# Shaping a minibinder for a Brevibacterium helix-turn-helix protein

The target is a helix-turn-helix protein from Brevibacterium, possibly a single domain of it. Every structure and outcome here is computed, and none has been tested experimentally.

Target sequence: MTGDDDFLQAFAQRLQRLRRKTGLPQEQVAFRSGLSVSTYSQLERGRMGINIKRLPELAGALDCDIVDLFTDHHIDRSGLTDETPATRAQRLTGRLD

Starting binder: MSEAAYDRAYRENASKLRAIRRAFRREVARLLRESGDEDLDEEERERLAENYAARFALEVLDLVLERGMSIETAAARILKTLPVIHQFN

Co-folded model of the target and the binder:
């Protein structure tokens, strides 16, 4: 079914955009995230997924938040506040429980 | 300006946001448990699941405010993406 391929391709495209924003080559993102270059390259090509336990390391390597891995960056609210999503979550809710 | 709109959207949707946060927590914990990763014990799985759920719930609110999506639609996008990108390793 092509629906799953669409989500994986979208994830791969976000990874590429985020990496290009940092200016880092694939080798450096792989090194920083603890992945082989081959593995990271396949992620960016939409050829494989990743264990979600590794998302914080991947996001850190890309200098972004884990939520940026799941949403399109066409939505830009940076001009409305200068705080991070994590800080905003802490301030507004403490906890969403 | 954006803080007031954010607060209002949170209040208007609080029960739905709590519900989707629970759904995110359950799904992340499920995926981490299914991978059978020996490096994660139950406390670590729950900590990651809660951390992810909190962040995802607020991203849902951002999508509602910025793109006019319903909470349900925004949450579904994330919930459908998680199992697709998750691989056992």
């Amino acid at each position: 079914m092509t629906g799953d391929d669409d989500f994986l391709q979208a994830f791969a495209q976000r990874l590429q955009r985020l990496r290009r924003k940092t200016g880092l080559p694939q080798e450096q993102v792989a090194f920083r995230s603890g992945l082989s270059v081959s593995t990271y390259s396949q992620l960016e090509r939409g050829r494989m997924g990743i264990n979600i336990k590794r998302l914080p390391e991947l996001a850190g390597a890309l200098d972004c938040d884990i939520v940026d891995l799941f949403t399109d960056h066409h939505i830009d609210r940076s001009g409305l506040t200068d705080e991070t999503p994590a800080t905003r979550a802490q301030r507004l809710t403490g906890r969403l429980d | 300006m954006s803080e007031a709109a954010y607060d209002r959207a949170y209040r208007e949707n609080a029960s739905k946001l709590r519900a989707i946060r629970r759904a995110f927590r359950r799904e992340v914990a499920r995926l981490l448990r299914e991978s059978g990763d020996e490096d994660l014990d139950e406390e670590e799985r729950e900590r990651l699941a809660e951390n992810y759920a909190a962040r995802f719930a607020l991203e849902v609110l951002d999508l509602v405010l910025e793109r006019g999506m319903s909470i349900e639609t925004a949450a579904a996008r994330i919930l459908k993406t998680l199992p697709v990108i998750h691989q056992f390793n």

The binder has three helices. The first reaches target R88, R91 and L96, and the following loop offers two acidic side chains to target K53. The second lies across target I66, V67 and F70. The third meets target F7, F11 and F70 and pairs with the backbone of target I50. This is the initial working design, and each variant is compared with the working design it comes from.

## D to E at position 7, R to S at 77, I to V at 85

Is this variant predicted to bind better or worse? Neither; it is about the same and is not kept. Binder E7 reaches target L92 more fully, while S77 remains peripheral. The smaller V85 gives up target F70 but retains target F11 and the backbone bond to target I50, which may be enough.

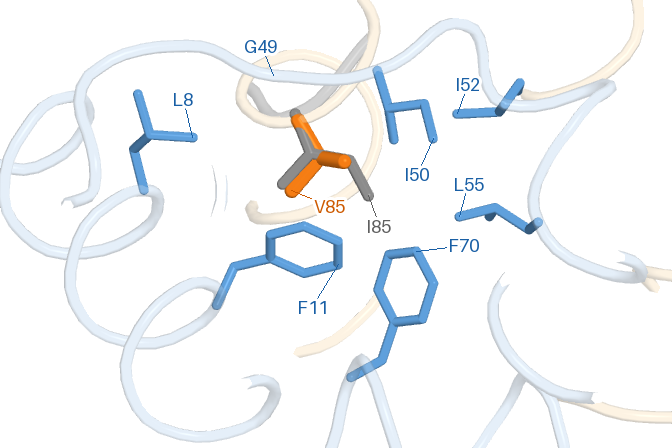
I to V at position 85 near target F11, I50 and F70, with the old side chain gray, the new one orange and target residues blue. The close-ups each come from a single predicted structure, whose polar contacts are dashed; the text counts only contacts that most of the models share.

## R to V at position 67, K to R at 80, N to Q at 89

Is this variant worth pursuing? Yes, it is predicted to bind better and becomes the working design. Binder V67 settles against target H73. Binder R80 still lies along target F7 and adds a salt bridge to target D4, perhaps through its longer reach. Binder Q89 only grazes the target. Both new contacts plausibly help, though neither is isolated.

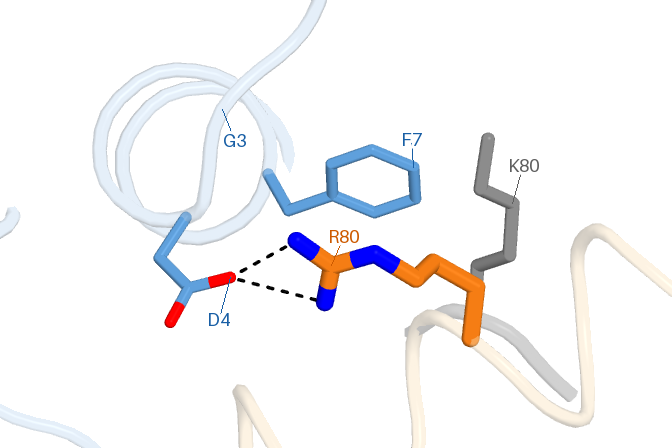
K to R at position 80 near target D4 and F7.

## Y to I at position 10, F to Y at 56, I to L at 85

What do these changes do to predicted affinity? They lower it sharply, so they are dropped. Binder I10 trades target T93 for R95, and L85 keeps its partners. Binder Y56 leaves target V67 and F70 for I66, possibly because its hydroxyl suits that oily patch poorly. Salt bridges to target D4 and R77 also disappear.

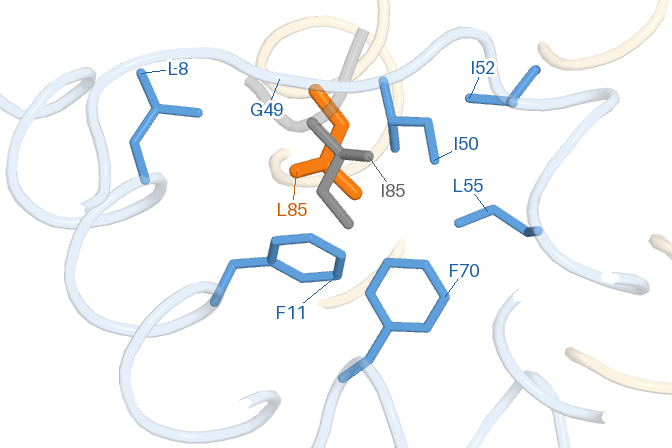
I to L at position 85 near target F11, I50 and F70.

## R to M at position 55, E to S at 59, L to I at 63

Is this predicted to be the better binder? No, it is worse and is set aside. Binder M55 adds contact with target A86, and I63 shifts from target H73 to T71. Uncharged S59 cannot maintain the salt bridge to target R77, one possible cost alongside lost packing at binder Y52 and F56.

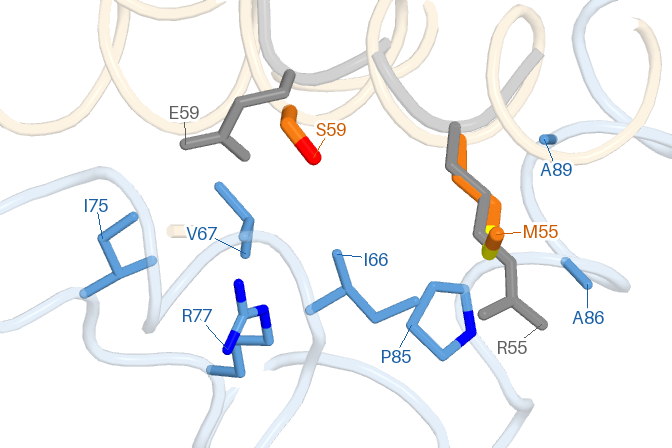
R to M at position 55 and E to S at 59 near target I66, V67, R77 and A86.

## R to L at position 21, L to F at 58, F to Q at 88

Does the modelled complex tighten or loosen? It loosens, and the working design stands. Binder L21 only brushes the target, and F58 meets the same target R88 and A89 as before. Binder Q88 loses the ring's contact with target I50 and N51 and finds no replacement, which may contribute.

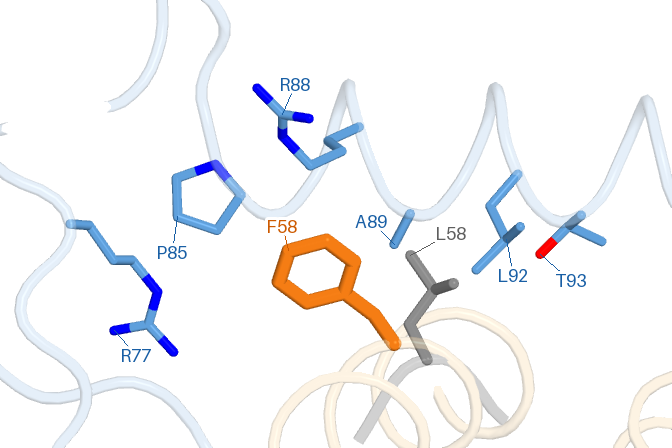
L to F at position 58 near target R88 and A89.

## L to H at position 40, I to F at 85, Q to M at 87

Is the binder expected to hold on more or less avidly? Far less; no reliable complex emerges, and the changes are discarded. Previously, binder L40 touched target K53, I85 sat against target F11 and F70, and Q87 hydrogen-bonded to target D4. Methionine cannot replace that bond and a ring might crowd position 85, but the cause stays uncertain.

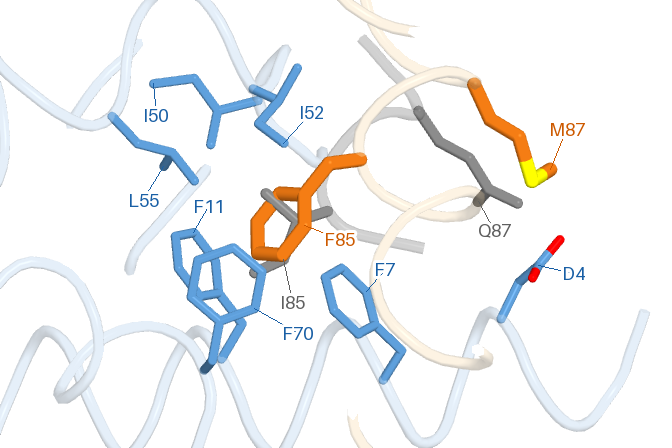
I to F at position 85 and Q to M at 87 near target D4, F11 and F70.

## E to W at position 3, R to K at 55, L to I at 82

Would this variant bind better or worse in the model? Much worse, so it is not kept. Binder W3 exchanges a salt bridge with target R91 for contact with target L80. Binder I82 keeps target F70 but loses I52. A new salt bridge from binder K55 to target D65 apparently cannot compensate.

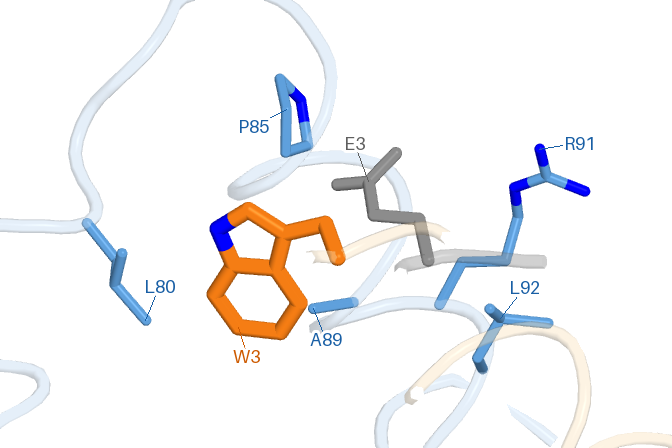
E to W at position 3 near target L80 and R91.

## R to M at position 55, M to L at 69, T to L at 81

Do the predictions make this one worth pursuing? No, it binds far worse and is dropped. Binder M55 again reaches target A86, L69 loses a faint touch on target H73, and L81 adds target F7. Binder L82 slips off target I52, but these modest shifts hardly explain so large a fall.

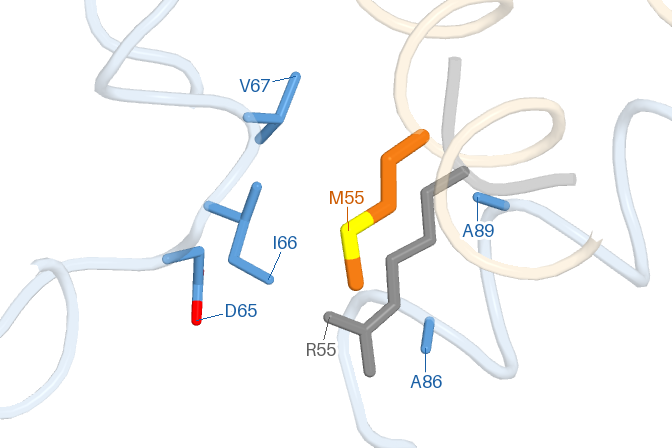
R to M at position 55 near target I66 and A86.

## Y to V at position 10, A to R at 14, F to N at 88

What happens to computed affinity? It rises, and all three changes enter the working design. Binder V10 gives up target T93 but keeps L96. The long R14 lies against target L96 and hydrogen-bonds to the backbone of target R95, while binder L17 and R21 also close around that leucine. Binder N88 leaves target I50 and N51 to touch L8 and pair backbones with G49. The gain may come from a firmer grip at either site or both.

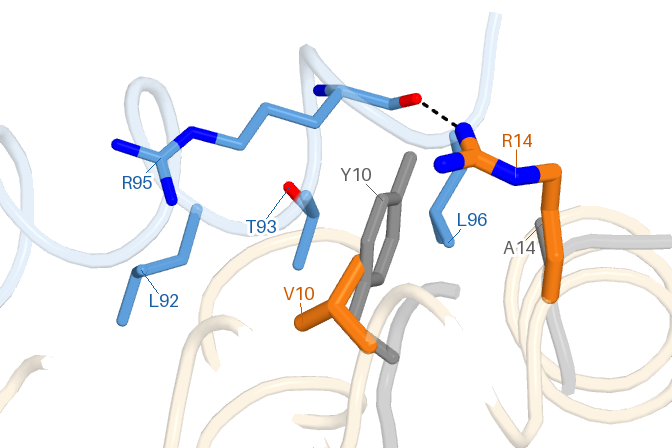
Y to V at position 10 and A to R at 14 near target R95 and L96.

## R to K at position 21, Y to H at 52, V to D at 67

Does this variant come out ahead in the prediction? No, it falls far behind and is set aside. Binder K21 hydrogen-bonds to target Q90 and T93 but loses L96 and the salt bridge to D97. The smaller H52 keeps its bond to the backbone of target I52 but loses packing with I52 and I66. Charged D67 withdraws from target H73 and I75. Each change sheds nonpolar contact, a likely cost.

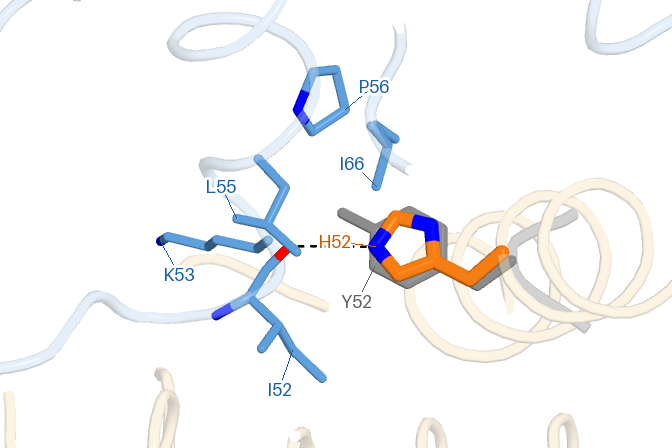
Y to H at position 52 near target I52, P56 and I66.

## L to W at position 17, D to Q at 37, F to L at 56

Do these changes tighten or loosen the computed complex? They loosen it drastically, leaving no dependable pose, and are discarded. Binder Q37 lacks the charge that paired with target K53. Binder W17 might crowd target L96, and L56 offers target V67 and F70 less surface, but neither can be checked.

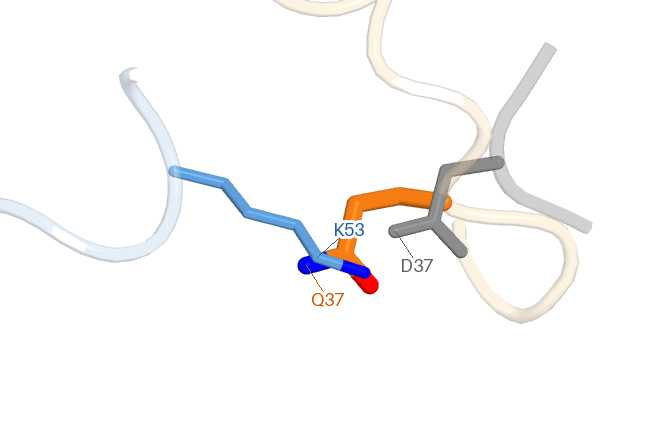
D to Q at position 37 near target K53, with the variant laid onto the earlier design's pose.

## L to D at position 32, F to M at 56, R to M at 77

Is binding predicted to be more or less avid? Far less, with no trustworthy placement, so the working design stays. Binder D32 puts a charge where leucine covered target I52 and K53, and M56 removes the ring beside target V67 and F70. Binder R77 was only marginally involved, so the other two changes seem likelier causes.

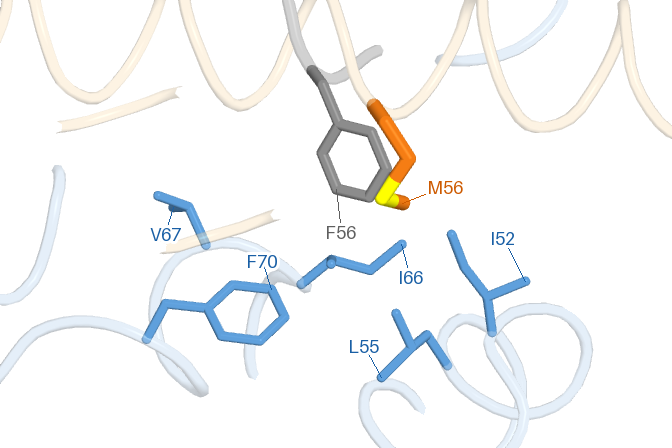
F to M at position 56 near target V67 and F70.

## E to I at position 3, L to V at 31, N to L at 88

Is predicted binding better or worse here? Much worse, and the variant is dropped. Binder V31 still reaches target I52, but uncharged I3 forfeits salt bridges to target R88 and R91. Binder L88 loses target L8 and the backbone bond to target G49. Both losses may matter.

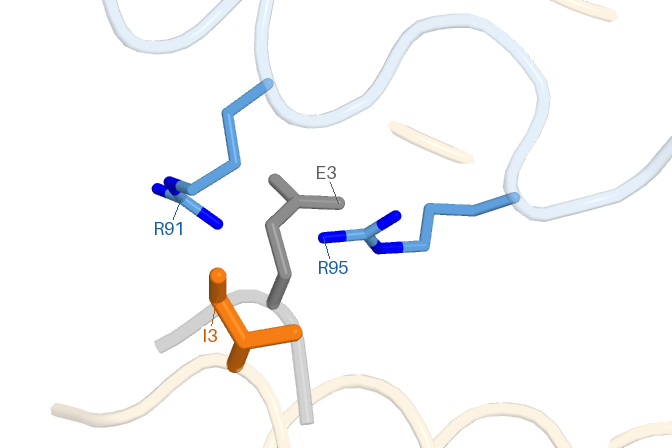
E to I at position 3 near target R91 and R95, with the old binder laid onto the new pose.

## L to W at position 63, V to Y at 84, Q to T at 89

Is this variant worth taking further? No, its predicted binding is far weaker. Binder W63 swaps target I75 for T71, Y84 loses target L8, and T89 retreats from target I50 and N51. The salt bridge from binder R80 to target D4 also breaks, suggesting that the larger rings may disturb a close fit.

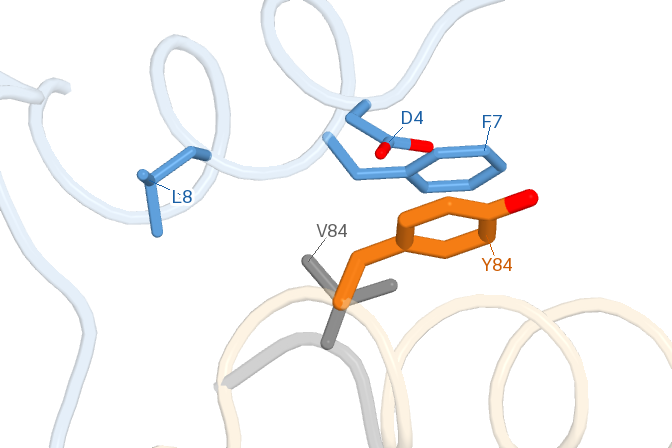
V to Y at position 84 near target D4, F7 and L8.

## Y to F at position 52, E to Y at 59, V to R at 67

What does this combination do to modelled affinity? It lowers it, so it is not kept. Binder F52 adds target L55 but lacks the hydroxyl that bonded to the backbone of target I52. Binder Y59 gains target F70 and T71 while losing the salt bridge to target R77, and R67 loses target I75. The added packing seems not to repay these losses.

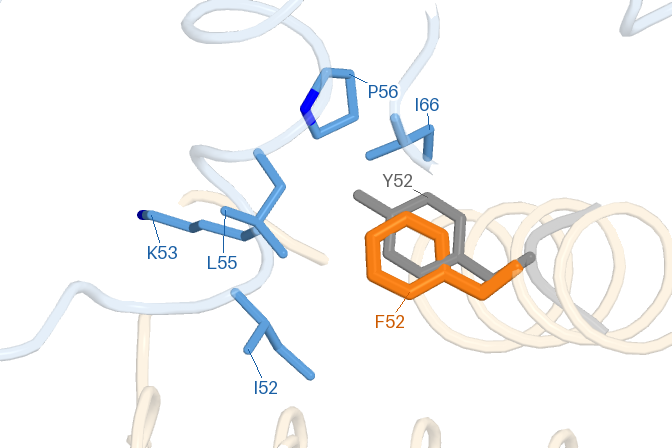
Y to F at position 52 near target I52, L55 and I66.

## R to Q at position 18, A to K at 54, F to L at 56

Is this the better binder by prediction? No, it is comparable, and the working design is unchanged. Binder Q18 keeps the bond to the backbone of target L96 but loses packing there. Binder L56 moves from target V67 and F70 to I66. Binder K54 leaves target A89 for T93 and a salt bridge with D97, possibly offsetting the losses. Leucine at 56 thus appears tolerable in some company.

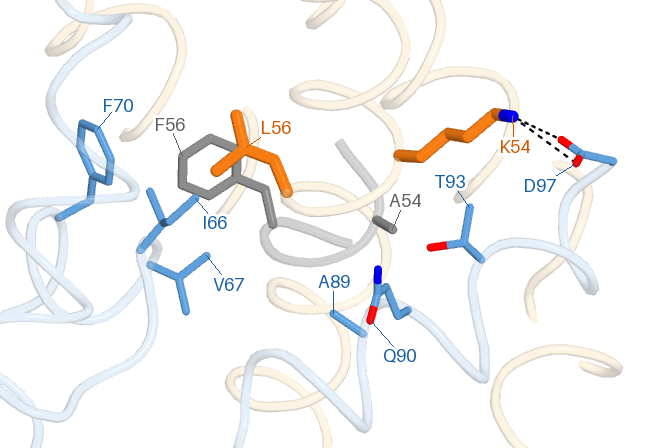
A to K at position 54 and F to L at 56 near target I66, F70, T93 and D97.

## R to G at position 21, R to D at 55, E to D at 59

Does the model give a tighter or looser complex? Much looser, so the changes are discarded. Binder G21 has no side chain to hold target T93, L96 and D97. Binder D59 still pairs with target R77, but D55 abandons target D65, V67 and P85 to pair with target R88. It may displace binder E3, which loses both its salt bridges.

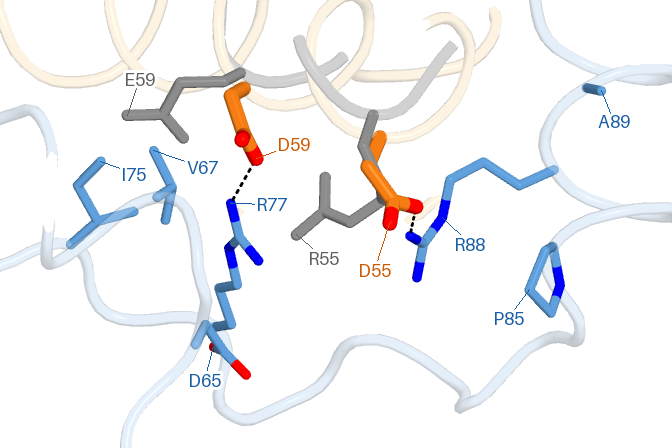
R to D at position 55 and E to D at 59 near target D65, R77 and R88.

## R to N at position 14, L to D at 17, R to Y at 55

Should we expect more or less avid binding? Far less, and the variant is set aside. Binder Y55 trades the salt bridge to target D65 for hydrogen bonds to the backbone of target I66 and V67. The short, polar N14 and D17 both lose steady contact, probably undoing the grip on target L96.

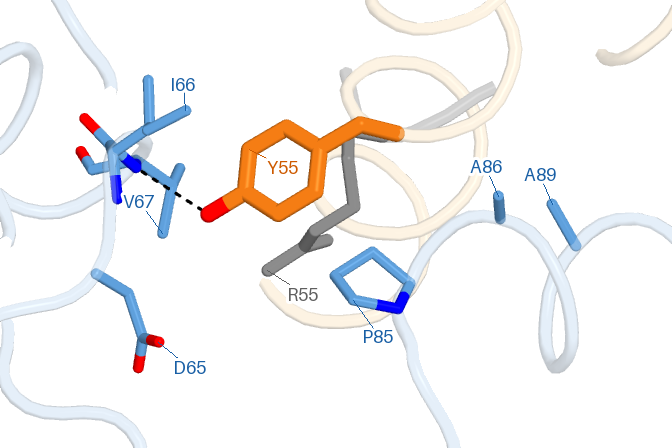
R to Y at position 55 near target D65, I66 and V67.

## A to S at position 57, I to Y at 85, N to E at 88

Does the model have this variant binding better or worse? Far worse, with no credible pose, so it is dropped. Binder S57 alters a marginal contact with target T93, and E88 puts a charge where asparagine touched target L8. Binder Y85 may be too bulky among target F11, I50 and F70, as with phenylalanine earlier, though neither ring is tested alone.

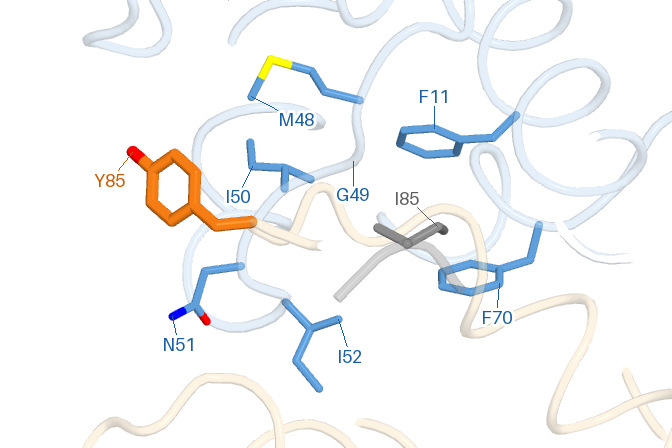
I to Y at position 85 near target F11, I50 and F70, with the variant laid onto the earlier design's pose.

## The resulting design

The best design carries V10, R14, V67, R80, N88 and Q89. It is predicted to bind far better than the starting binder, with a confidently modelled interface.

Final sequence: MSEAAYDRAVRENRSKLRAIRRAFRREVARLLRESGDEDLDEEERERLAENYAARFALEVLDLVLEVGMSIETAAARILRTLPVIHQNQ

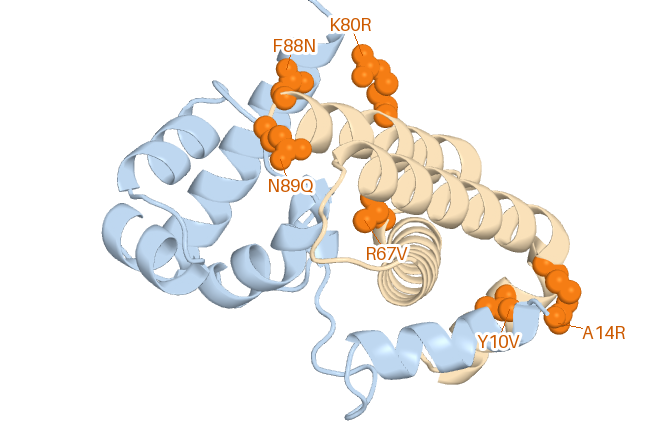
The whole final complex, with the target pale blue, the binder pale orange and side chains that differ from the start as orange spheres.

## What this target wants from a binder

Because changes come in groups, these preferences are inferences. The predictions favor a close nonpolar fit around target F7, F11, I52 and F70, supplied by binder L32, F56, L82, V84 and I85. Compact, branched side chains seem to suit positions 84 and 85, next to the backbone pairing from binder I85 and N88. Binder Y52 offers both a ring and a hydrogen bond, while L63 and V67 cover target H73 and I75.

Around target L96, the predictions favor binder V10 and L17 together with R14 and R21, whose long side chains both pack and hydrogen-bond. They also favor matched charges: binder E3 with target R88 and R91, binder D37 with target K53, binder R55 with target D65, an acid at binder 59 with target R77, and binder R80 with target D4.

On this computed evidence, avoid rings at binder positions 84 and 85, acids in the nonpolar contacts at 17, 32 and 67, and giving up salt bridges merely for extra packing.